# Reshaping an antibody Fv against an IPT/TIG domain

Target, an IPT/TIG domain-containing protein from Pseudomonadota: MALSLIMLLGLVSPASAQSEIAAPVVNSVTPTSGPTAGGALVYISGSGFSHAQPTGAVKIGATNATYTIRSDTQITATAPANAAGTYDITVTTPGGTSVTSAADQYTYVAPPMVSSFSPSAGPTTAGRR

Starting Fv: VH: EVQLVESGGGLIQPGGSLRLSCAASGLTLSSSRMSWVRQAPGKGLEWVSVISTYGNTYYADSVKGRFTISRDNSKNTLYLQMNSLRAEDTAVYYCARNDDGLDSWGQGTLVTVSS VL: DIQMTQSPSSLSASVGDRVTITCQASQDIFFFLNWYQQKPGKAPKLLIYDASKLHTGVPSRFSGSGSGTDFTFTISSLQPEDIATYYCQQDIIDPLTFGQGTRLEIK

Predicted starting complex, target first:
């Protein structure tokens, strides 16, 4: 009798049991590349986006993007500036951060006449055109 | 049939505050992305602010820090709190639902900011 | 922010004419472009969403086309009740932005 009441109360932890939100998933990004200076729009399709915070939920690599959550399945982001290279786009909600995959990759392409001012991103005489 | 009815406009001095209301019927505000759009006399449309279904808010740079969009789901009413009003804020203010476009608009309420 | 530029800013046409208004976005907005009609003293009214889709109840003489940065709005046969100002608007990212408007008058 008393054990059943205690076990019933123990089955629903107030700290953990109230999450109804699955982790988000990124299914595609369009376009898949853009300039290292940033500023291009990136259309992100997936699921579980509805509870993302207004800032800080969408990153390209480690860099925050600005964005609009258009629906549970659609986010539009403005790509931030980043060094040349390929980065995962991740979305974070209370349900977790999206698991990275080939579907979430965005490639920053350096301008042909100007490399980044930082050599750490891999600028070489070969990369300078 | 969606109906949106704005109220709370009027004449106010610069530096003053007003709160606009938008009473909704035929839709549930908590399920709708809602915007405020304004139009200065004789001018074009300017988007002001939006609140998403999950409470995320966005503002035009011209009003950021002075205006606050909010809603009361129990009253099915959208609000725009306007502080530190300027002559440039003089406009008709519309509330609108964003679904497939801004597909439902109120009639507008006039805010006049002058000394 | 995404700037929307309409052309022309005003025009006059006769009843029955084909009327064309263009809208250019400062960046690729895919198909996320809406068209609105505003008659004097009235709220705007959605005509077309997603570049080409007619909103419910809108007459078929109204149409839209385009994608990317260049969009076109057409009235196939102008009617007297079409006197209004027309606005394009990008709907892809906040802040939402409108074109400056095109005032249409009957000759």
């Amino acid at each position: 009798m008393a054990l059943s009441l205690i076990m019933l109360l123990g089955l629903v932890s107030p700290a953990s049991a109230q999450s109804e939100i699955a982790a988000p998933v990124v299914n595609s990004v369009t376009p898949t590349s853009g300039p290292t200076a940033g500023g291009a729009l990136v259309y992100i399709s997936g699921s579980g986006f509805s509870h993302a915070q207004p800032t800080g939920a969408v990153k390209i690599g480690a860099t925050n993007a600005t964005y609009t959550i258009r629906s549970d399945t659609q986010i539009t982001a403005t790509a931030p500036a980043n060094a040349a290279g390929t980065y995962d786009i991740t979305v974070t909600t209370p349900g977790g951060t999206s698991v990275t995959s080939a579907a979430d990759q965005y490639t920053y392409v350096a301008p042909p006449m100007v490399s980044s001012f930082s050599p750490s991103a891999g600028p070489t005489t070969a990369g300078r055109r | 049939e969606v109906q949106l009815v704005e109220s709370g406009g009027g004449l106010i001095q610069p530096g003053g505050s007003l709160r606009l209301s938008c009473a909704a019927s035929g839709l549930t505000l908590s399920s709708s992305r809602m915007s405020w759009v304004r139009q200065a006399p004789g001018k074009g449309l300017e988007w002001v602010s939006v609140i998403s279904t999950y409470g995320n808010t966005y503002y035009a740079d011209s009003v950021k820090g002075r205006f606050t969009i909010s809603r009361d789901n129990s009253k099915n009413t959208l609000y725009l709190q306007m502080n530190s009003l300027r002559a440039e804020d003089t406009a008709v203010y519309y509330c609108a639902r964003n679904d497939d476009g801004l597909d439902s608009w109120g009639q507008g309420t006039l805010v006049t900011v002058s000394s | 922010d995404i700037q929307m530029t309409q052309s022309p800013s005003s025009l006059s046409a006769s009843v029955g004419d084909r009327v064309t208004i263009t809208c250019q976005a400062s960046q690729d907005i895919f198909f996320f472009l809406n068209w609105y009609q505003q008659k004097p003293g009235k709220a705007p009214k959605l005509l077309i969403y997603d570049a080409s889709k007619l909103h419910t109840g809108v007459p078929s003489r109204f149409s839209g086309s385009g994608s990317g940065t260049d969009f076109t709005f057409t009235i196939s046969s102008l009617q007297p009740e079409d006197i209004a100002t027309y606005y394009c608007q990008q709907d892809i990212i906040d802040p939402l932005t409108f074109g400056q408007g095109t005032r249409l008058e009957i000759k």

The site spans a strand surface, including target Leu41, Tyr43, Thr68, Arg70 and Thr76, and a loop running from Ser50 to Pro54. The light chain (LC) covers the strands, while the heavy chain (HC) meets the loop. Residues without a chain label belong to the target, and numbering is sequential along each chain. All structures and effects on binding here come from computation, and none has been measured.

## 1. Candidate LC F30D

Predicted affinity is far lower. LC Phe30, in CDR-L1, lies against Thr30, Pro31 and Tyr43, and with aspartate the Fv has no reliable pose. A small charged group is probably a poor substitute for a ring on this uncharged patch.

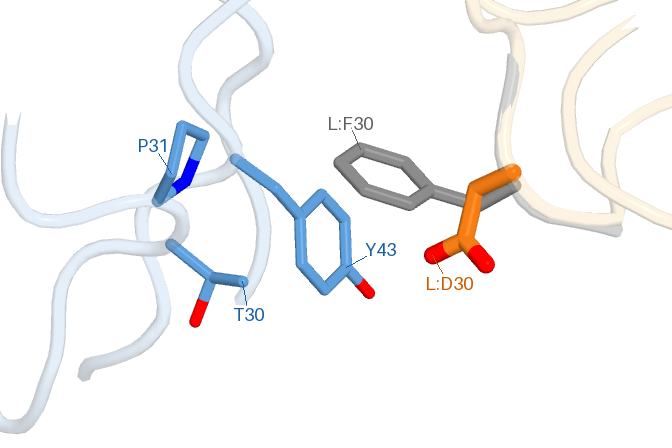
LC F30D superposed near Thr30, Pro31 and Tyr43, with the old side chain gray, the new one orange and target residues blue. Throughout, dashed lines are the polar contacts of just the one model drawn; the text follows the consensus of the predictions, so the two can differ.

## 2. Candidate HC N56V + LC I92Y

This pair is far inferior by the score, and its placement is uncertain. HC Asn56, in CDR-H2, hydrogen-bonds to the Ala52 backbone and touches Pro54; valine has no polar side chain to offer. LC Ile92, in CDR-L3, sits against Leu41 and Thr76, where tyrosine may be too bulky. Either swap could be responsible.

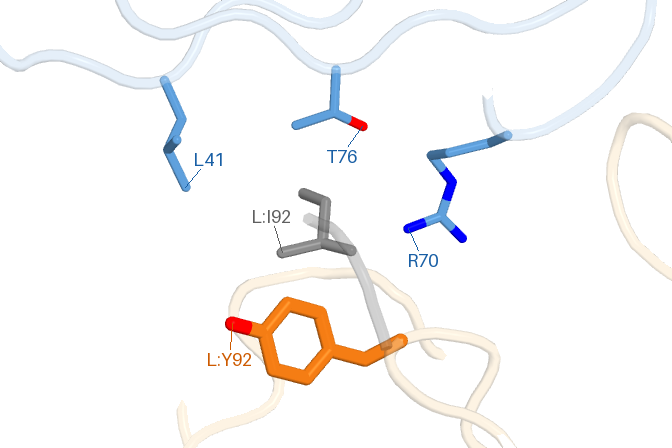
LC I92Y with Leu41, Arg70 and Thr76.

## 3. Candidate HC R33K + LC D94W

Predicted affinity is essentially unchanged, so the starting Fv remains the working design. HC Arg33, in CDR-H1, only grazes Thr68 and Ile69, whereas lysine hydrogen-bonds to the Arg70 backbone. LC Trp94 keeps the aspartate's contact and backbone hydrogen bond with Thr68. However, LC Ile93 loses Leu41 and Thr76, so gains and losses may cancel.

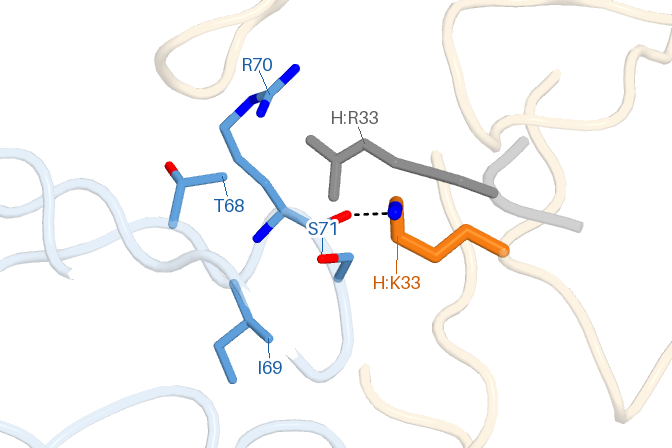
HC R33K with Thr68, Ile69, Arg70 and Ser71.

## 4. Candidate LC I93W + LC D94L

These neighbouring swaps are expected to reduce affinity sharply. LC Ile93 rests on Leu41 and Thr76, and LC Asp94 on Thr68, but the variant finds no dependable pose. Since position 94 has already accepted tryptophan in another pairing, I suspect crowding at 93, though neither swap is isolated.

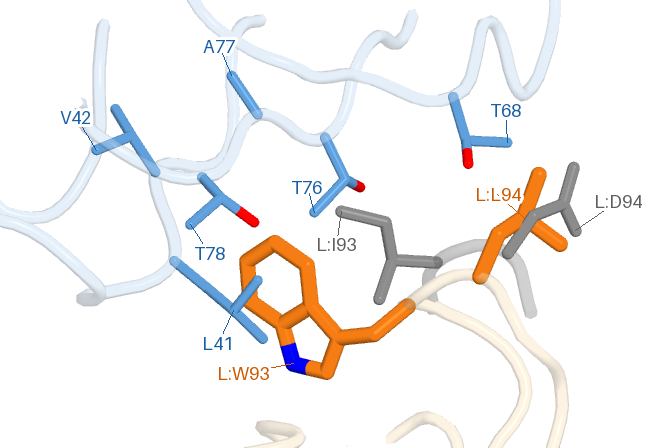
LC I93W + LC D94L superposed near Leu41, Thr68, Thr76 and Ala77.

## 5. Candidate HC S32Y + LC I92V

Predicted affinity is higher, and this becomes the working design. HC position 32 makes no consistent target contact as either serine or tyrosine. LC Val92, one carbon smaller than isoleucine, preserves the fit against Leu41 and Thr76 and the backbone hydrogen bond to Thr76. The contacts do not explain the gain or say which swap supplies it.

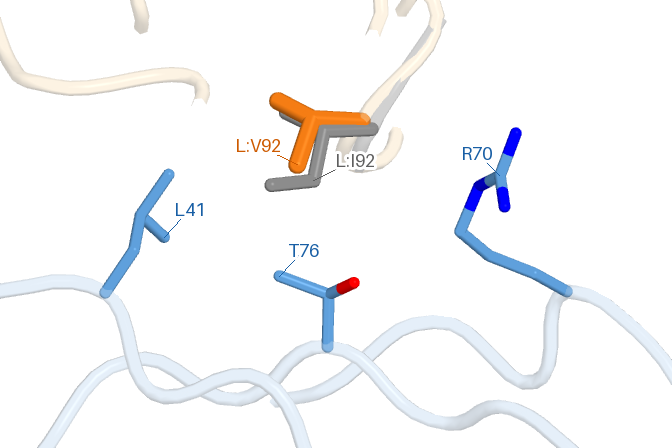
LC I92V, with the binders superposed, beside Leu41, Arg70 and Thr76.

## 6. Candidate LC D28F + LC F31V

The score is about level, and neither swap is kept. LC position 28 merely brushes Leu41 before and after, and LC position 31 has no stable contact in either form. Both seem peripheral in this pose, although LC Ile93 again slips away from Leu41 and Thr76.

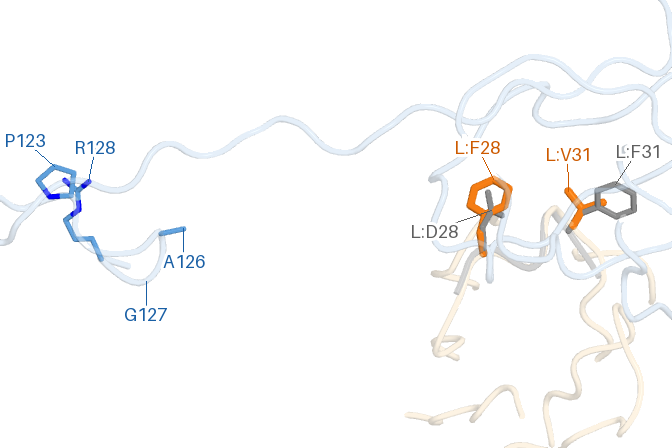
LC D28F + LC F31V with Pro123, Ala126, Gly127 and Arg128.

## 7. Candidate HC Y54W + LC Q27L

This candidate is superior by the score, and both swaps carry forward. HC Trp54 retains the tyrosine's contacts with Ser50 and His51, reaches Ile69 and hydrogen-bonds to the Ala52 backbone. LC Leu27 meets Leu41 as glutamine did, now pairing two nonpolar side chains. Either change could plausibly help, and the gain comes despite a lost salt bridge between LC Asp91 and Arg70.

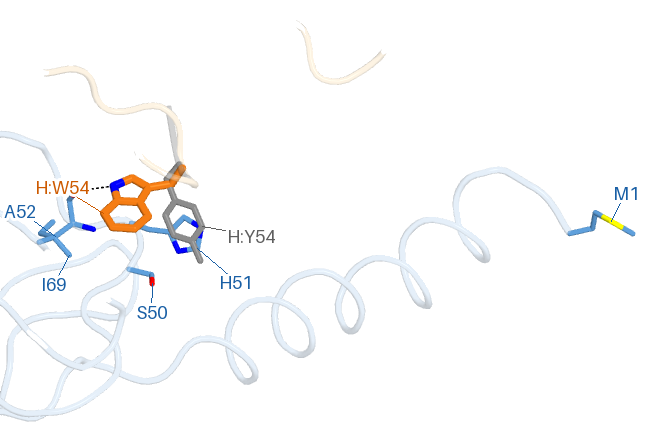
HC Y54W with Ser50, His51, Ala52 and Ile69.

## 8. Candidate HC R33I + LC L27F

Predicted affinity falls steeply, and no convincing pose remains. HC Arg33 only skims Thr68, Ile69 and Arg70, but its length or charge may matter in ways isoleucine cannot reproduce. Alternatively, phenylalanine may fit badly where LC Leu27 meets Leu41.

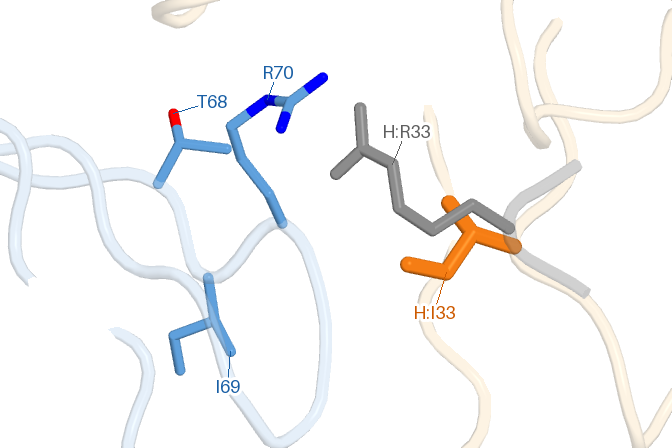
HC R33I superposed near Thr68, Ile69 and Arg70.

## 9. Candidate LC I93M

This single swap is expected to enhance affinity and joins the working design. LC Ile93 touches Leu41, Thr76 and Ala77; methionine gives up Leu41, keeps the others and reaches Tyr67. Its flexible, unbranched side chain probably follows the strand surface more comfortably.

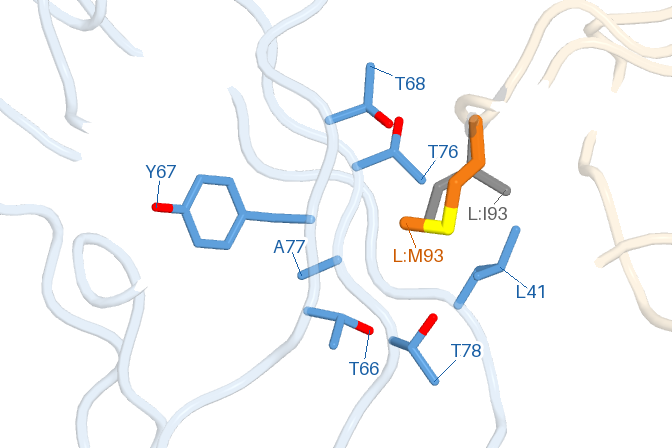
LC I93M with Leu41, Tyr67, Thr76 and Ala77.

## 10. Candidate LC F32Y

Predicted affinity is much lower. The new ring lies against Tyr43 and Arg70 just as LC Phe32 does, although LC Phe30 loses its contact with Val42. The added hydroxyl may be awkward to accommodate and shift CDR-L1, but the contacts hardly account for so large a penalty.

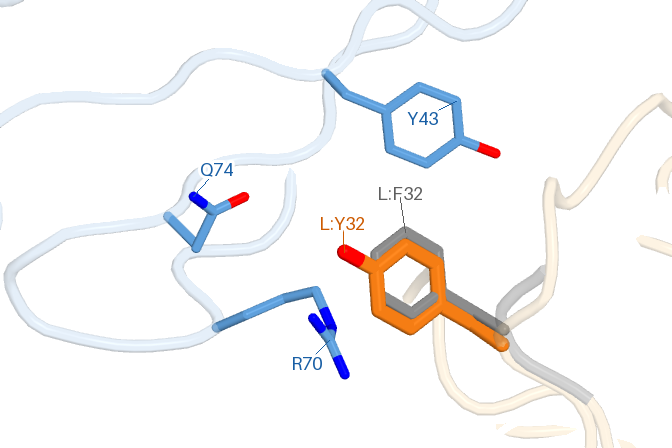
LC F32Y with Tyr43, Arg70 and Gln74.

## 11. Candidate LC L27F + LC F32H

The combination is markedly inferior by the score and cannot be placed with confidence. Histidine puts a smaller, polar ring where LC Phe32 meets Tyr43 and Arg70. Alongside the tyrosine result, this suggests a preference for a nonpolar ring. Yet LC L27F, next to Leu41, also appears in candidate 8 and could contribute to both losses.

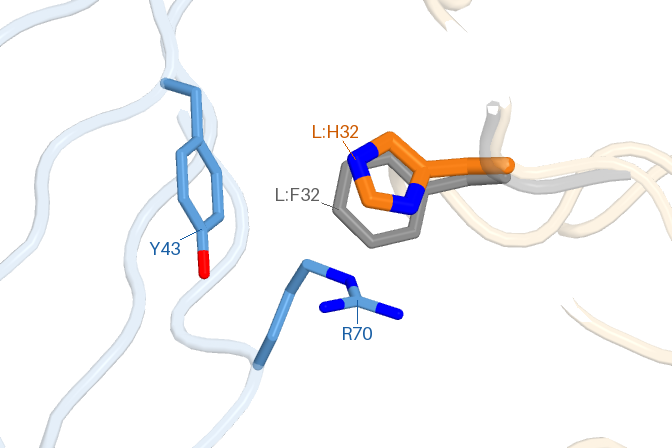
LC F32H superposed near Tyr43 and Arg70.

## 12. Candidate HC N56Y + LC L27Q

Together these are expected to reduce affinity. HC Tyr56 still touches Pro54 but lacks the asparagine's hydrogen bond to the Ala52 backbone. LC position 27 returns to glutamine and keeps its Leu41 contact. The missing bond and the more polar partner for Leu41 are both reasonable explanations.

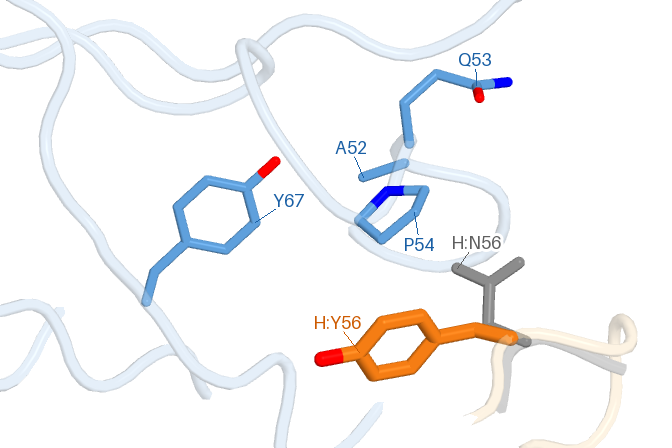
HC N56Y with Ala52, Gln53, Pro54 and Tyr67.

## 13. Candidate LC L27R + LC D94E

Predicted affinity drops substantially. LC Arg27 stays against Leu41 and adds a hydrogen bond to the Gly39 backbone, while LC Glu94 bonds to Thr68 without the aspartate's backbone bond or packing. LC Phe30, Phe31 and Phe32 gain contacts with Thr30, Tyr43 and Thr76, respectively. Meanwhile, HC Asn56 loses its bond to Ala52, and LC Met93 leaves Tyr67 and Thr76. The Fv appears to shift toward CDR-L1 at the expense of more valuable contacts.

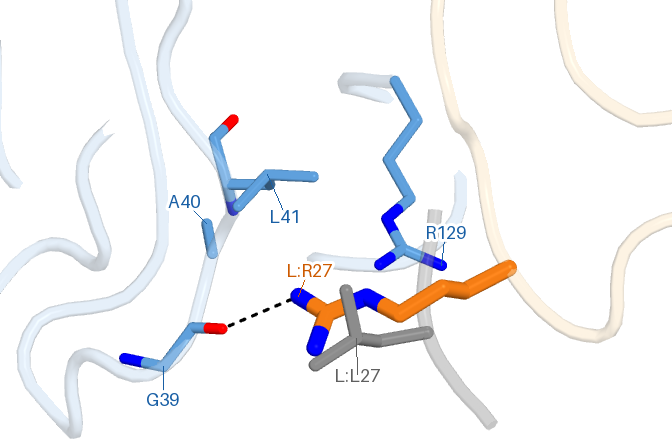
LC L27R with Gly39, Ala40 and Leu41.

## 14. Candidate HC N56S + LC M93Y

By the score this pair is far inferior, with no trustworthy pose. Serine may be too short to reproduce the bond from HC Asn56 to Ala52. A rigid tyrosine may not fit where LC Met93 follows Tyr67, Thr76 and Ala77. The two effects cannot be separated.

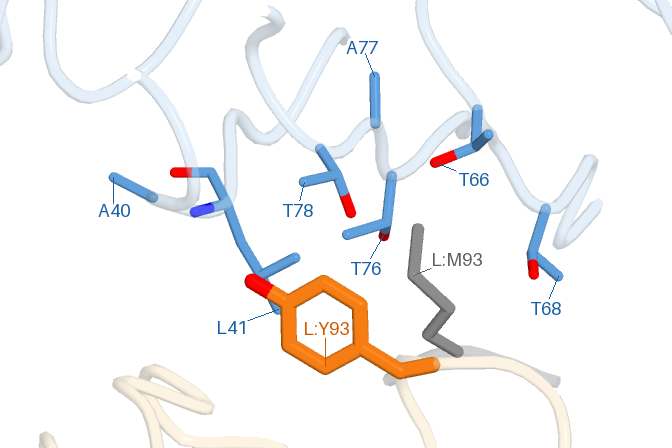
LC M93Y superposed near Leu41, Thr68, Thr76 and Ala77.

## What this target wants

The best design is candidate 9, carrying HC S32Y + HC Y54W + LC Q27L + LC I92V + LC I93M. Its modelled interface is confident, and its predicted affinity is far higher than at the start.

Final Fv: VH: EVQLVESGGGLIQPGGSLRLSCAASGLTLSSYRMSWVRQAPGKGLEWVSVISTWGNTYYADSVKGRFTISRDNSKNTLYLQMNSLRAEDTAVYYCARNDDGLDSWGQGTLVTVSS VL: DIQMTQSPSSLSASVGDRVTITCQASLDIFFFLNWYQQKPGKAPKLLIYDASKLHTGVPSRFSGSGSGTDFTFTISSLQPEDIATYYCQQDVMDPLTFGQGTRLEIK

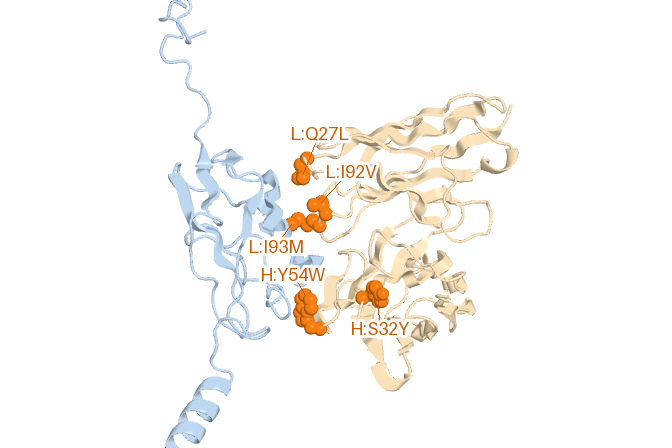
The final complex, with the target pale blue, the binder pale orange and side chains that differ from the start as orange spheres.

On the strands, the predictions favor nonpolar side chains of the right shape. LC Phe30 covers Pro31, Leu41, Val42 and Tyr43, and LC Phe32 meets Tyr43 and Arg70. Flexible LC Met93 reaches Tyr67, Thr76 and Ala77, while aliphatic LC Leu27 and Val92 flank Leu41. The backbone hydrogen bonds of LC Asp91, Val92 and Asp94 go to Arg70, Thr76 and Thr68, respectively.

At the loop, the predictions favor a large aromatic at HC 54, against Ser50, His51 and Ile69, and asparagine at HC 56, bonded to the Ala52 backbone.

The clearest things to avoid are aspartate at LC 30 and tyrosine at LC 32. Aromatics at LC 27, 92 or 93 and replacements for HC Asn56 also fare poorly in the predictions, though only paired swaps support those cautions.